# Fitting a nanobody to a DUF429 domain-containing protein

A small alanine, flanked by leucines on a helix, sits at the heart of this site on a DUF429 domain-containing protein. Glutamates and a lysine share that helix, with strands and another helix alongside.

Target: MPYGTLPVVVGIDLAGSPRRPTGLCLLDGTRAVTSVAFGDEEILALVKLARPAIVPIDAPLSLPSGRRSIHARTGEHLRECDRELLRRKIRFFPITLGPMRMLTARGLALKRRLVKMDYRPVECYPGAAQDVWGLPRQHRDLFGLLAGLRRLGLRGLKKTATSDELDAATAALVGRWFLDGRGTMLGGEEGILVPVIAGCGRVV

Starting nanobody: EVQLVESGGGLVQPGRSLTLSCAASGFTFSVALMGWYRQAPGKQRELVAAIFLDLIKYADSVKGRFTISRDNAKNSIYLQMNSLRPEDTALYYCAAWLASLDRWYWGQGTQVTVSS

Predicted starting complex, target first:
Amino acid sequence: MPYGTLPVVVGIDLAGSPRRPTGLCLLDGTRAVTSVAFGDEEILALVKLARPAIVPIDAPLSLPSGRRSIHARTGEHLRECDRELLRRKIRFFPITLGPMRMLTARGLALKRRLVKMDYRPVECYPGAAQDVWGLPRQHRDLFGLLAGLRRLGLRGLKKTATSDELDAATAALVGRWFLDGRGTMLGGEEGILVPVIAGCGRVV
Amino acid sequence: EVQLVESGGGLVQPGRSLTLSCAASGFTFSVALMGWYRQAPGKQRELVAAIFLDLIKYADSVKGRFTISRDNAKNSIYLQMNSLRPEDTALYYCAAWLASLDRWYWGQGTQVTVSS
Repeated sequence: MPYGTLPVVVGIDLAGSPRRPTGLCLLDGTRAVTSVAFGDEEILALVKLARPAIVPIDAPLSLPSGRRSIHARTGEHLRECDRELLRRKIRFFPITLGPMRMLTARGLALKRRLVKMDYRPVECYPGAAQDVWGLPRQHRDLFGLLAGLRRLGLRGLKKTATSDELDAATAALVGRWFLDGRGTMLGGEEGILVPVIAGCGRVV
Repeated sequence: EVQLVESGGGLVQPGRSLTLSCAASGFTFSVALMGWYRQAPGKQRELVAAIFLDLIKYADSVKGRFTISRDNAKNSIYLQMNSLRPEDTALYYCAAWLASLDRWYWGQGTQVTVSS
């Protein structure tokens, strides 16, 4: 895979509040530069600087069919992409679970801002991608995740990269794979982007 | 009130160096996307260099010759211009993009003239 002429990708591991670190990864060719940010202004400034072709975000970017607000007490709790995760036995938290509601509200707001600025946000779940690639999730083996991302071709990842930064790098790499035709959306157009490995079959 | 004040422009011979400075005020400098743009007579304003945190983007025409830097303690950005060419002659603007307003702010510009 030639990375040197590929579009730029920005991956985001979004925190549920601006008081916690959000992971960011700028992927240009094979070179991945990571950092942390807290406020949406910092996130938007990176996106504006980088002008990415796609912005994979580790946060819910849609609501279940028929639900008009994440804050409503009634309505569906699972999106079709969530049901796809269940069918694949990929662990996740429903978007209506207490702490997930704040993350979902922030993700929806950030998506609206990015779309208004003519960028392409897509939902990504780094854990699912790590499972597909056979990489350890960050809470199990952070160094192993770093090593795995390097084996998948990323250059420039620091030995000191945080878990948030490595999940952002995972998201960026998923976006790169999607642009190369090696990804699919679970649960329809507003679903979750996951990578597809050749010989494993593509989910449609 | 957002203010951007450029300095350091002047007349220099080809091949020489010049450093531009921009002092910023009226906004939170550390979270701003800052940059240098230039406009030659009869041409559109073009990006020269932009900086956010430790991330930098250069126009292809200046890569390897120009260096942008940032000093958050002084609320300032700089442009070191080496190996200047007559084609670099332009009015150089300091710029800031503020995400909350989705808006660029501009200084008044400082003239750089490269001529023998």

The structures and effects described here come from a structure prediction model, and real binding may differ. Numbering is sequential along each chain, not by an antibody scheme. Each round makes its swaps in the current lead, the best design so far, and they carry forward only if they improve on it.

## CDR1 and CDR2 along the helix

Round 1 puts threonine in place of Val31 and lysine in place of Leu33 in the binder's CDR1. The valine rests on target Glu42, the leucine on Lys48 and Leu49. Predicted affinity falls sharply, and the model cannot place the binder reliably. Repulsion from Lys48 is plausible, but either swap could be responsible.

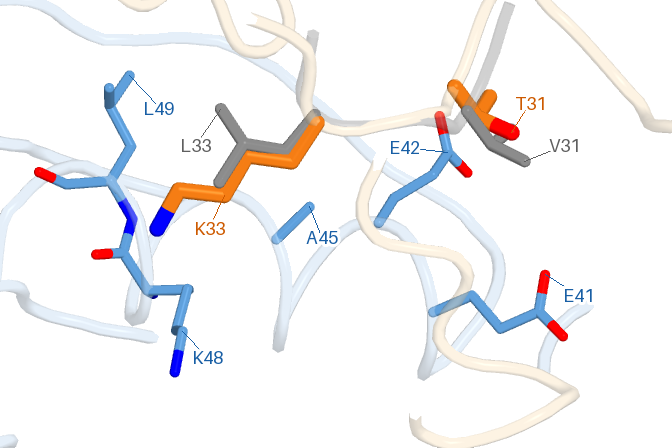
Thr31 and Lys33 (orange) replace Val31 and Leu33 (gray), overlaid on the earlier pose near target Glu42, Lys48 and Leu49 (blue). Here and below, any dashes link polar atoms that lie close in one sampled model; some don't hold up in repeat predictions, and the text doesn't count them.

Round 2 tries asparagine in place of Val31, against target Glu42. This is expected to be a much weaker binder, with no dependable docking. A short polar amide may lack the nonpolar surface to lie against the glutamate's carbon stem.

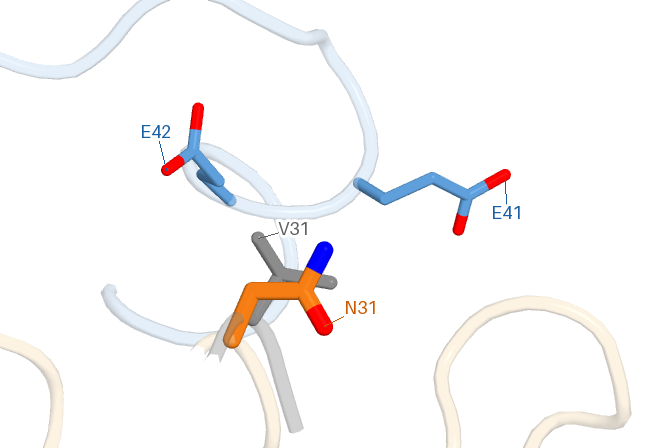
Asparagine in place of Val31, beside target Glu41 and Glu42.

Round 3 pairs histidine in place of Phe52, which covers target Glu42, Ala45 and Leu46, with tyrosine in place of CDR3's Asp102, which grazes Lys48 and Met117. Predicted affinity drops steeply. No convincing complex forms. Histidine may be too polar for this patch, though the tyrosine could also contribute.

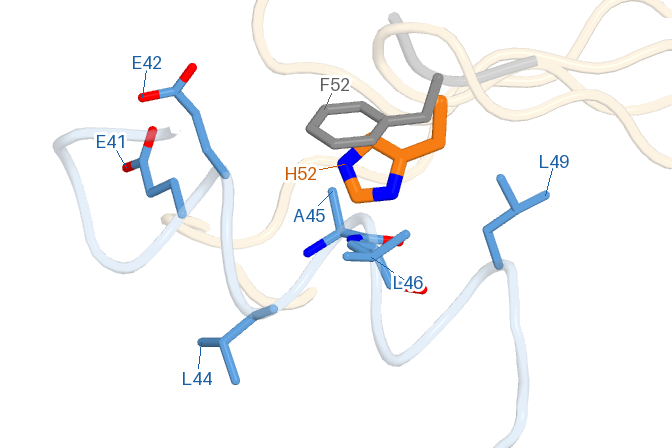
Histidine in place of Phe52, overlaid on the earlier pose near target Glu42, Ala45 and Leu46.

## CDR3 around target Leu44

Round 4 uses valine in place of Ala99, which nestles against target Glu41 and Leu44 while its backbone hydrogen-bonds to Arg113. The result is a large fall in predicted affinity and an uncertain placement. Valine's branch probably crowds this close approach.

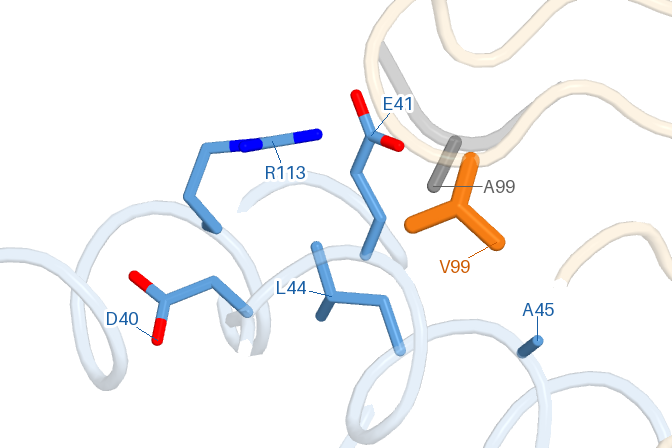
Valine in place of Ala99, overlaid on the earlier pose near target Glu41, Leu44 and Arg113.

Round 5 puts glutamate in place of Ala99, among the same neighbors. Again a far weaker binder is expected, without a trustworthy pose. Extra bulk would explain both results here, and repulsion from target Glu41 may add to this one.

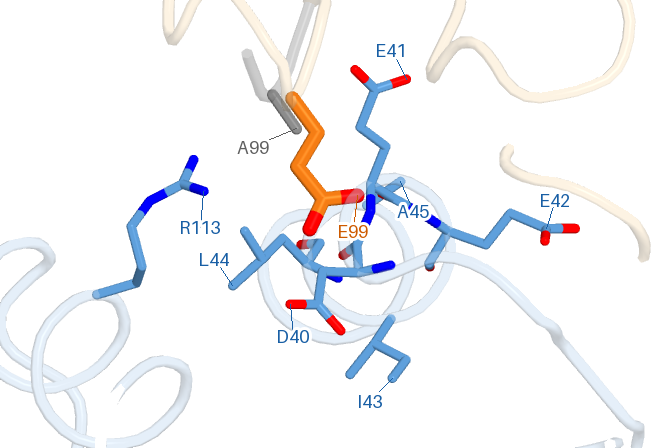
Glutamate in place of Ala99, overlaid on the earlier pose near target Asp40, Glu41 and Arg113.

Round 6 has tyrosine in place of Trp97, whose indole spans target Leu44, Ala45, Lys48 and Met117. Predicted affinity falls a long way, and the binder's position becomes unclear. A single ring likely cannot cover this broad, largely nonpolar surface.

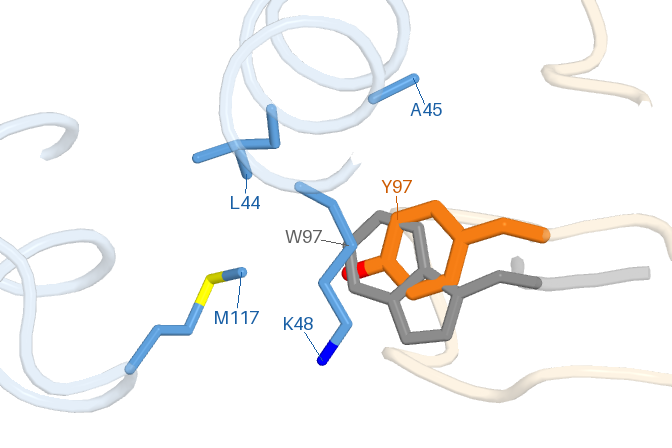
Tyrosine in place of Trp97, with target Leu44, Ala45, Lys48 and Met117.

## CDR2 between helix and strands

Round 7, still working from the starting design, puts valine in place of Phe52, the ring over target Glu42, Ala45 and Leu46. Predicted affinity rises greatly, making this the current lead. Val52 sits on Ala45, Leu46 and Leu49. Binder Ala50 now reaches target Leu49, and binder Leu53 reaches Glu42 and Leu46. The ring may have been propping the loop away from the helix.

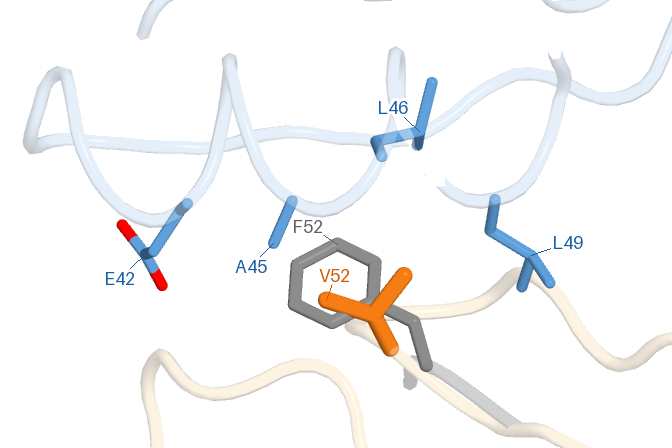
Valine in place of Phe52, with target Glu42, Ala45, Leu46 and Leu49.

Round 8 combines phenylalanine in place of Leu53, on target Glu42 and Leu46, with serine in place of Lys57, on Leu49. The model expects a weaker binder. Phe53 keeps only Glu42, and Ser57 hardly reaches Leu49. Binder Ala50 leaves Leu49, and binder Asp54 loses its hydrogen bond and packing with target Ser35. The loop seems to loosen, through either swap or both.

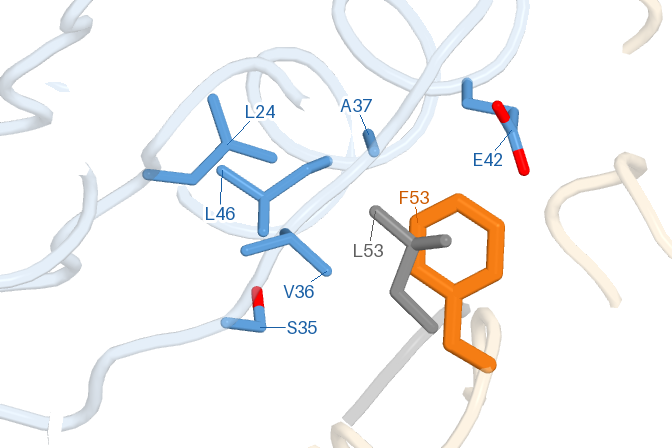
Phenylalanine in place of Leu53, near target Ser35, Glu42 and Leu46.

Round 9 puts asparagine in place of Asp54, which leans on and hydrogen-bonds to target Ser35. Predicted affinity rises, and Asn54 joins the current lead. It keeps those contacts and adds a hydrogen bond to the backbone of target Thr34, although binder Leu53 slips off Leu46. An amide can donate a hydrogen bond where a carboxylate only accepts, which probably suits this strand.

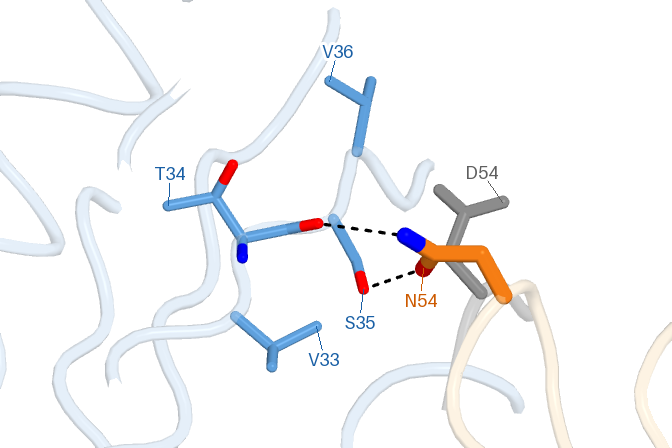
Asparagine in place of Asp54, beside target Thr34 and Ser35.

Round 10 takes histidine in place of Asn54, the partner of target Thr34 and Ser35, and aspartate in place of CDR3's Ser100, which brushes Arg113. This variant is expected to bind more weakly. His54 rests on Ser35 without the hydrogen bonds, while Asp100 presses against the similarly charged target Glu41. Either could explain the loss.

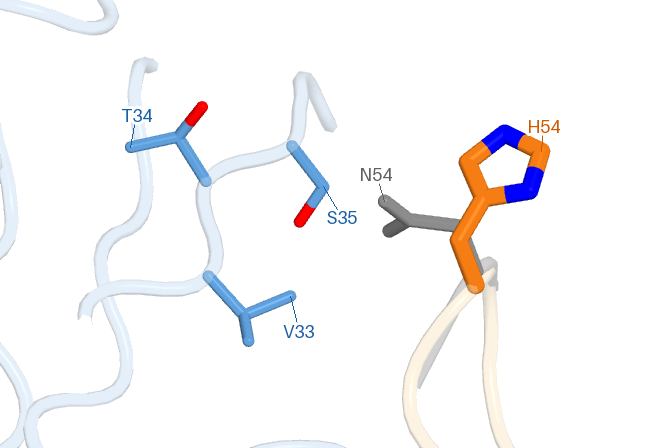
Histidine in place of Asn54, beside target Val33, Thr34 and Ser35.

## CDR1 and CDR2 from the glutamates to the strands

Round 11 tries tyrosine in place of Val31, which now lies on target Glu41 and Glu42. Predicted affinity holds about steady, so valine stays. The ring meets the same glutamates, suggesting spare room but nothing more to gain.

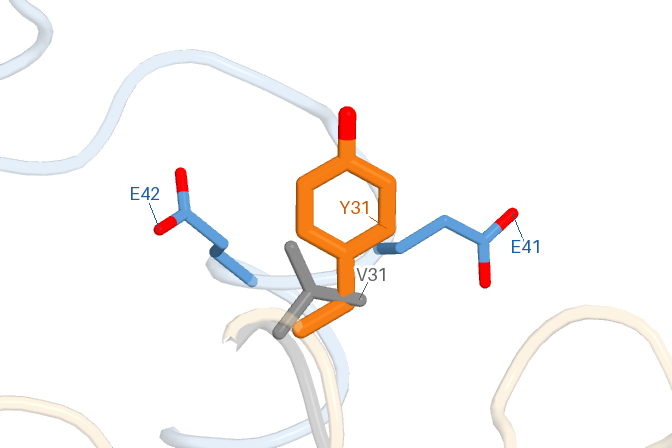
Tyrosine in place of Val31, beside target Glu41 and Glu42.

Round 12 brings valine in place of Leu33, on target Lys48 and Leu49, and aspartate in place of Asn54, bonded to Thr34 and Ser35. Predicted affinity falls. Val33 trades Lys48 for Ala45, and Asp54 loses the Thr34 bond, though binder Leu53 and Leu55 pick up target Leu46 and Ala50 respectively. Round 9 suggests the aspartate costs something, while the valine's share is unknown.

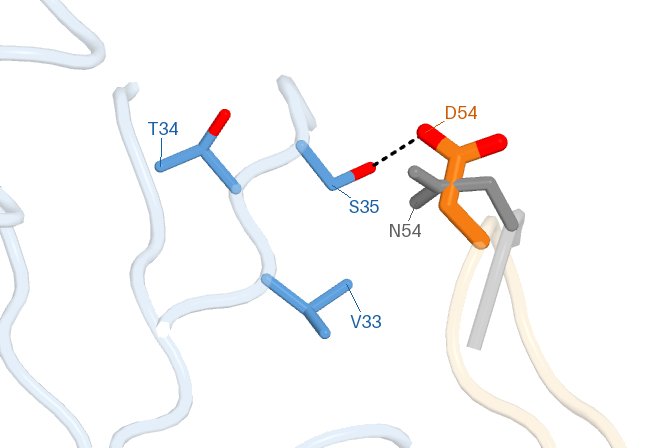
Aspartate in place of Asn54, beside target Val33, Thr34 and Ser35.

Round 13 puts tryptophan in place of Ile51, which only skims target Leu49. Expected binding is essentially unchanged, and the swap is not kept. Binder Leu53 regains Leu46, but Trp51 still just skims Leu49, so this side chain probably points mostly away from the target.

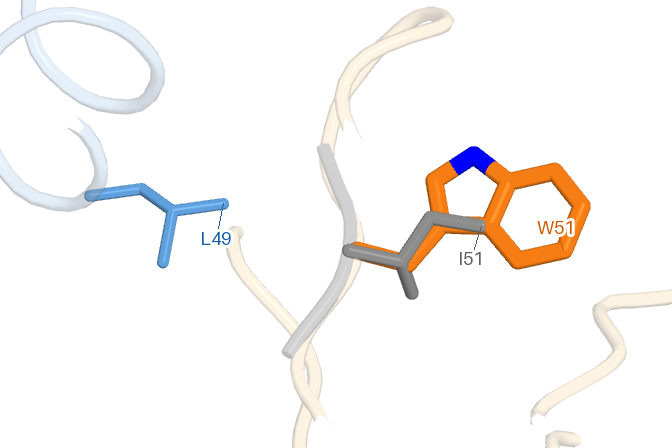
Tryptophan in place of Ile51, near target Leu49.

Round 14 pairs valine in place of Ile51, at the fringe of target Leu49, with phenylalanine in place of Leu55, which touches Leu26, Leu46 and Leu49. This is expected to be a stronger binder, and both swaps enter the current lead. Val51 makes no consistent contact, whereas Phe55 spreads over target Leu24, Leu26, Val33, Thr34, Ser35 and Leu46. Binder Lys57 gains a hydrogen bond to the Leu49 backbone, and binder Asn54 stops packing on Ser35 but stays bonded to it. The ring plausibly fills the hydrophobic space between helix and strands, though neither swap is tested alone.

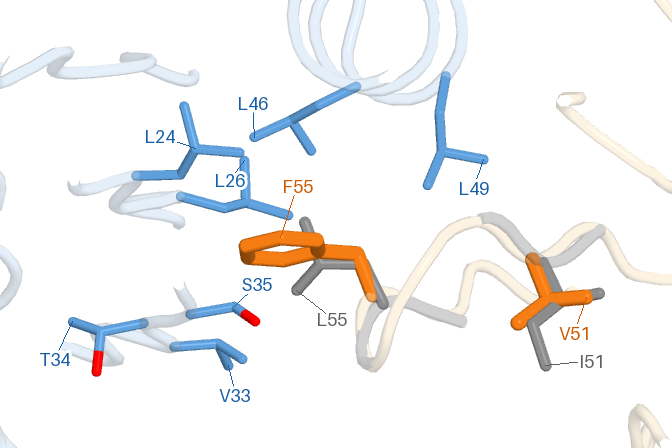
Phe55 and Val51 in place of Leu55 and Ile51, near target Leu24, Leu26, Val33, Leu46 and Leu49.

## The CDRs across the helix face

Round 15 uses leucine in place of Val31, on target Glu41 and Glu42. Predicted affinity hardly moves, and valine remains. Leucine touches the same pair. Like valine and tyrosine, it offers nonpolar surface that asparagine lacks, which may be what matters, although asparagine is tested only in the starting design.

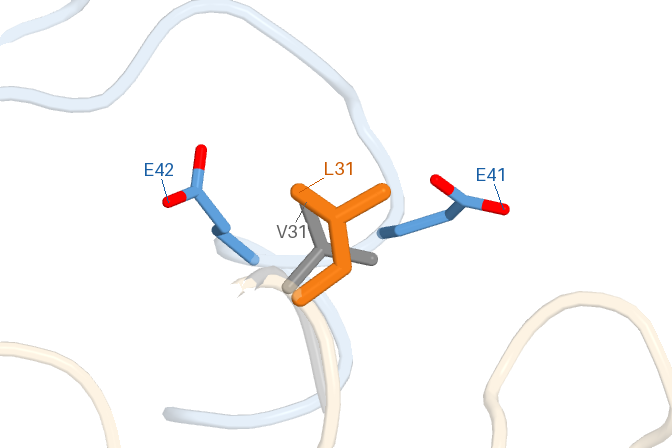
Leucine in place of Val31, beside target Glu41 and Glu42.

Round 16 puts alanine in place of Val52, which contacts target Ala45 and Leu46. The variant is expected to bind about equally well, so the current lead stands. Ala52 meets Ala45 and Leu49, and binder Leu33 also reaches Ala45. Being small and nonpolar seems to matter more here than exact shape.

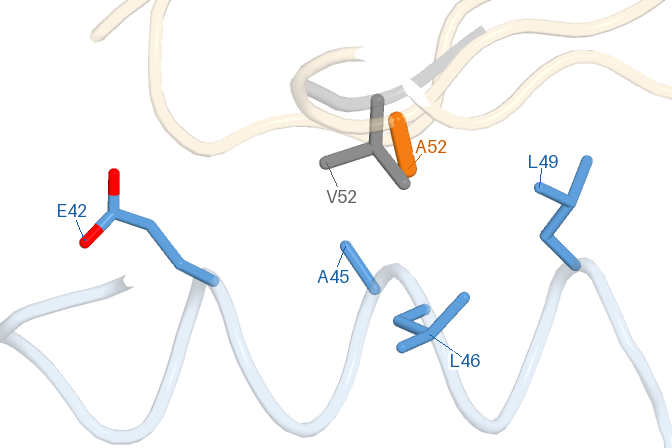
Alanine in place of Val52, near target Ala45, Leu46 and Leu49.

Round 17 combines glutamine in place of Trp97, over target Leu44, Ala45, Lys48 and Met117, with arginine in place of Ala99, against Glu41, Leu44 and Arg113. Predicted affinity falls heavily. Gln97 merely grazes Lys48, and Arg99 retains only Glu41. Binder Val31, Leu33 and Leu53 lose target Glu41, Lys48 and Glu42 respectively. Given rounds 4 to 6, both swaps probably help unseat the binder.

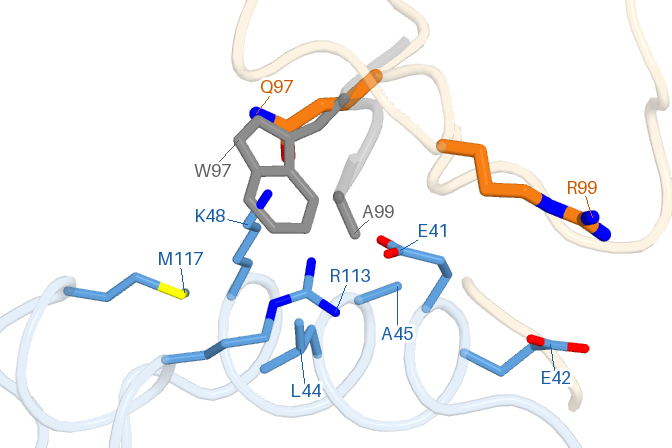
Gln97 and Arg99 in place of Trp97 and Ala99, near target Glu41, Leu44, Lys48, Arg113 and Met117.

## The whole interface

The best design overall comes from round 14. It carries Val51, Val52, Asn54 and Phe55, and is expected to be a far stronger binder than the start.

Final nanobody: EVQLVESGGGLVQPGRSLTLSCAASGFTFSVALMGWYRQAPGKQRELVAAVVLNFIKYADSVKGRFTISRDNAKNSIYLQMNSLRPEDTALYYCAAWLASLDRWYWGQGTQVTVSS

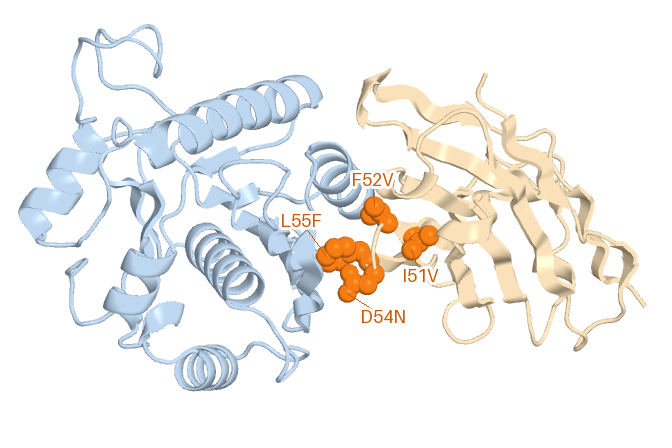
The final complex, with the target pale blue, the binder pale orange and side chains that differ from the start as orange spheres.

The predictions favor a close, mostly hydrophobic fit around the target's Ala45 helix. In CDR3, that means a broad tryptophan at 97 and a small alanine at 99, whose backbone reaches target Arg113. In CDR2, they favor a small nonpolar residue at 52 and asparagine at 54 for hydrogen bonds to the strand. Phenylalanine at 55, leucines at 33 and 53, and lysine at 57 also carry the interface, though their evidence comes from paired swaps. Position 31 accepts valine, leucine or tyrosine, and 51 appears tolerant.

The predictions argue against a bulky ring at 52, a smaller residue at 97, a larger one at 99 and asparagine at 31. More tentatively, they discourage placing like charges against target Glu41 or Lys48.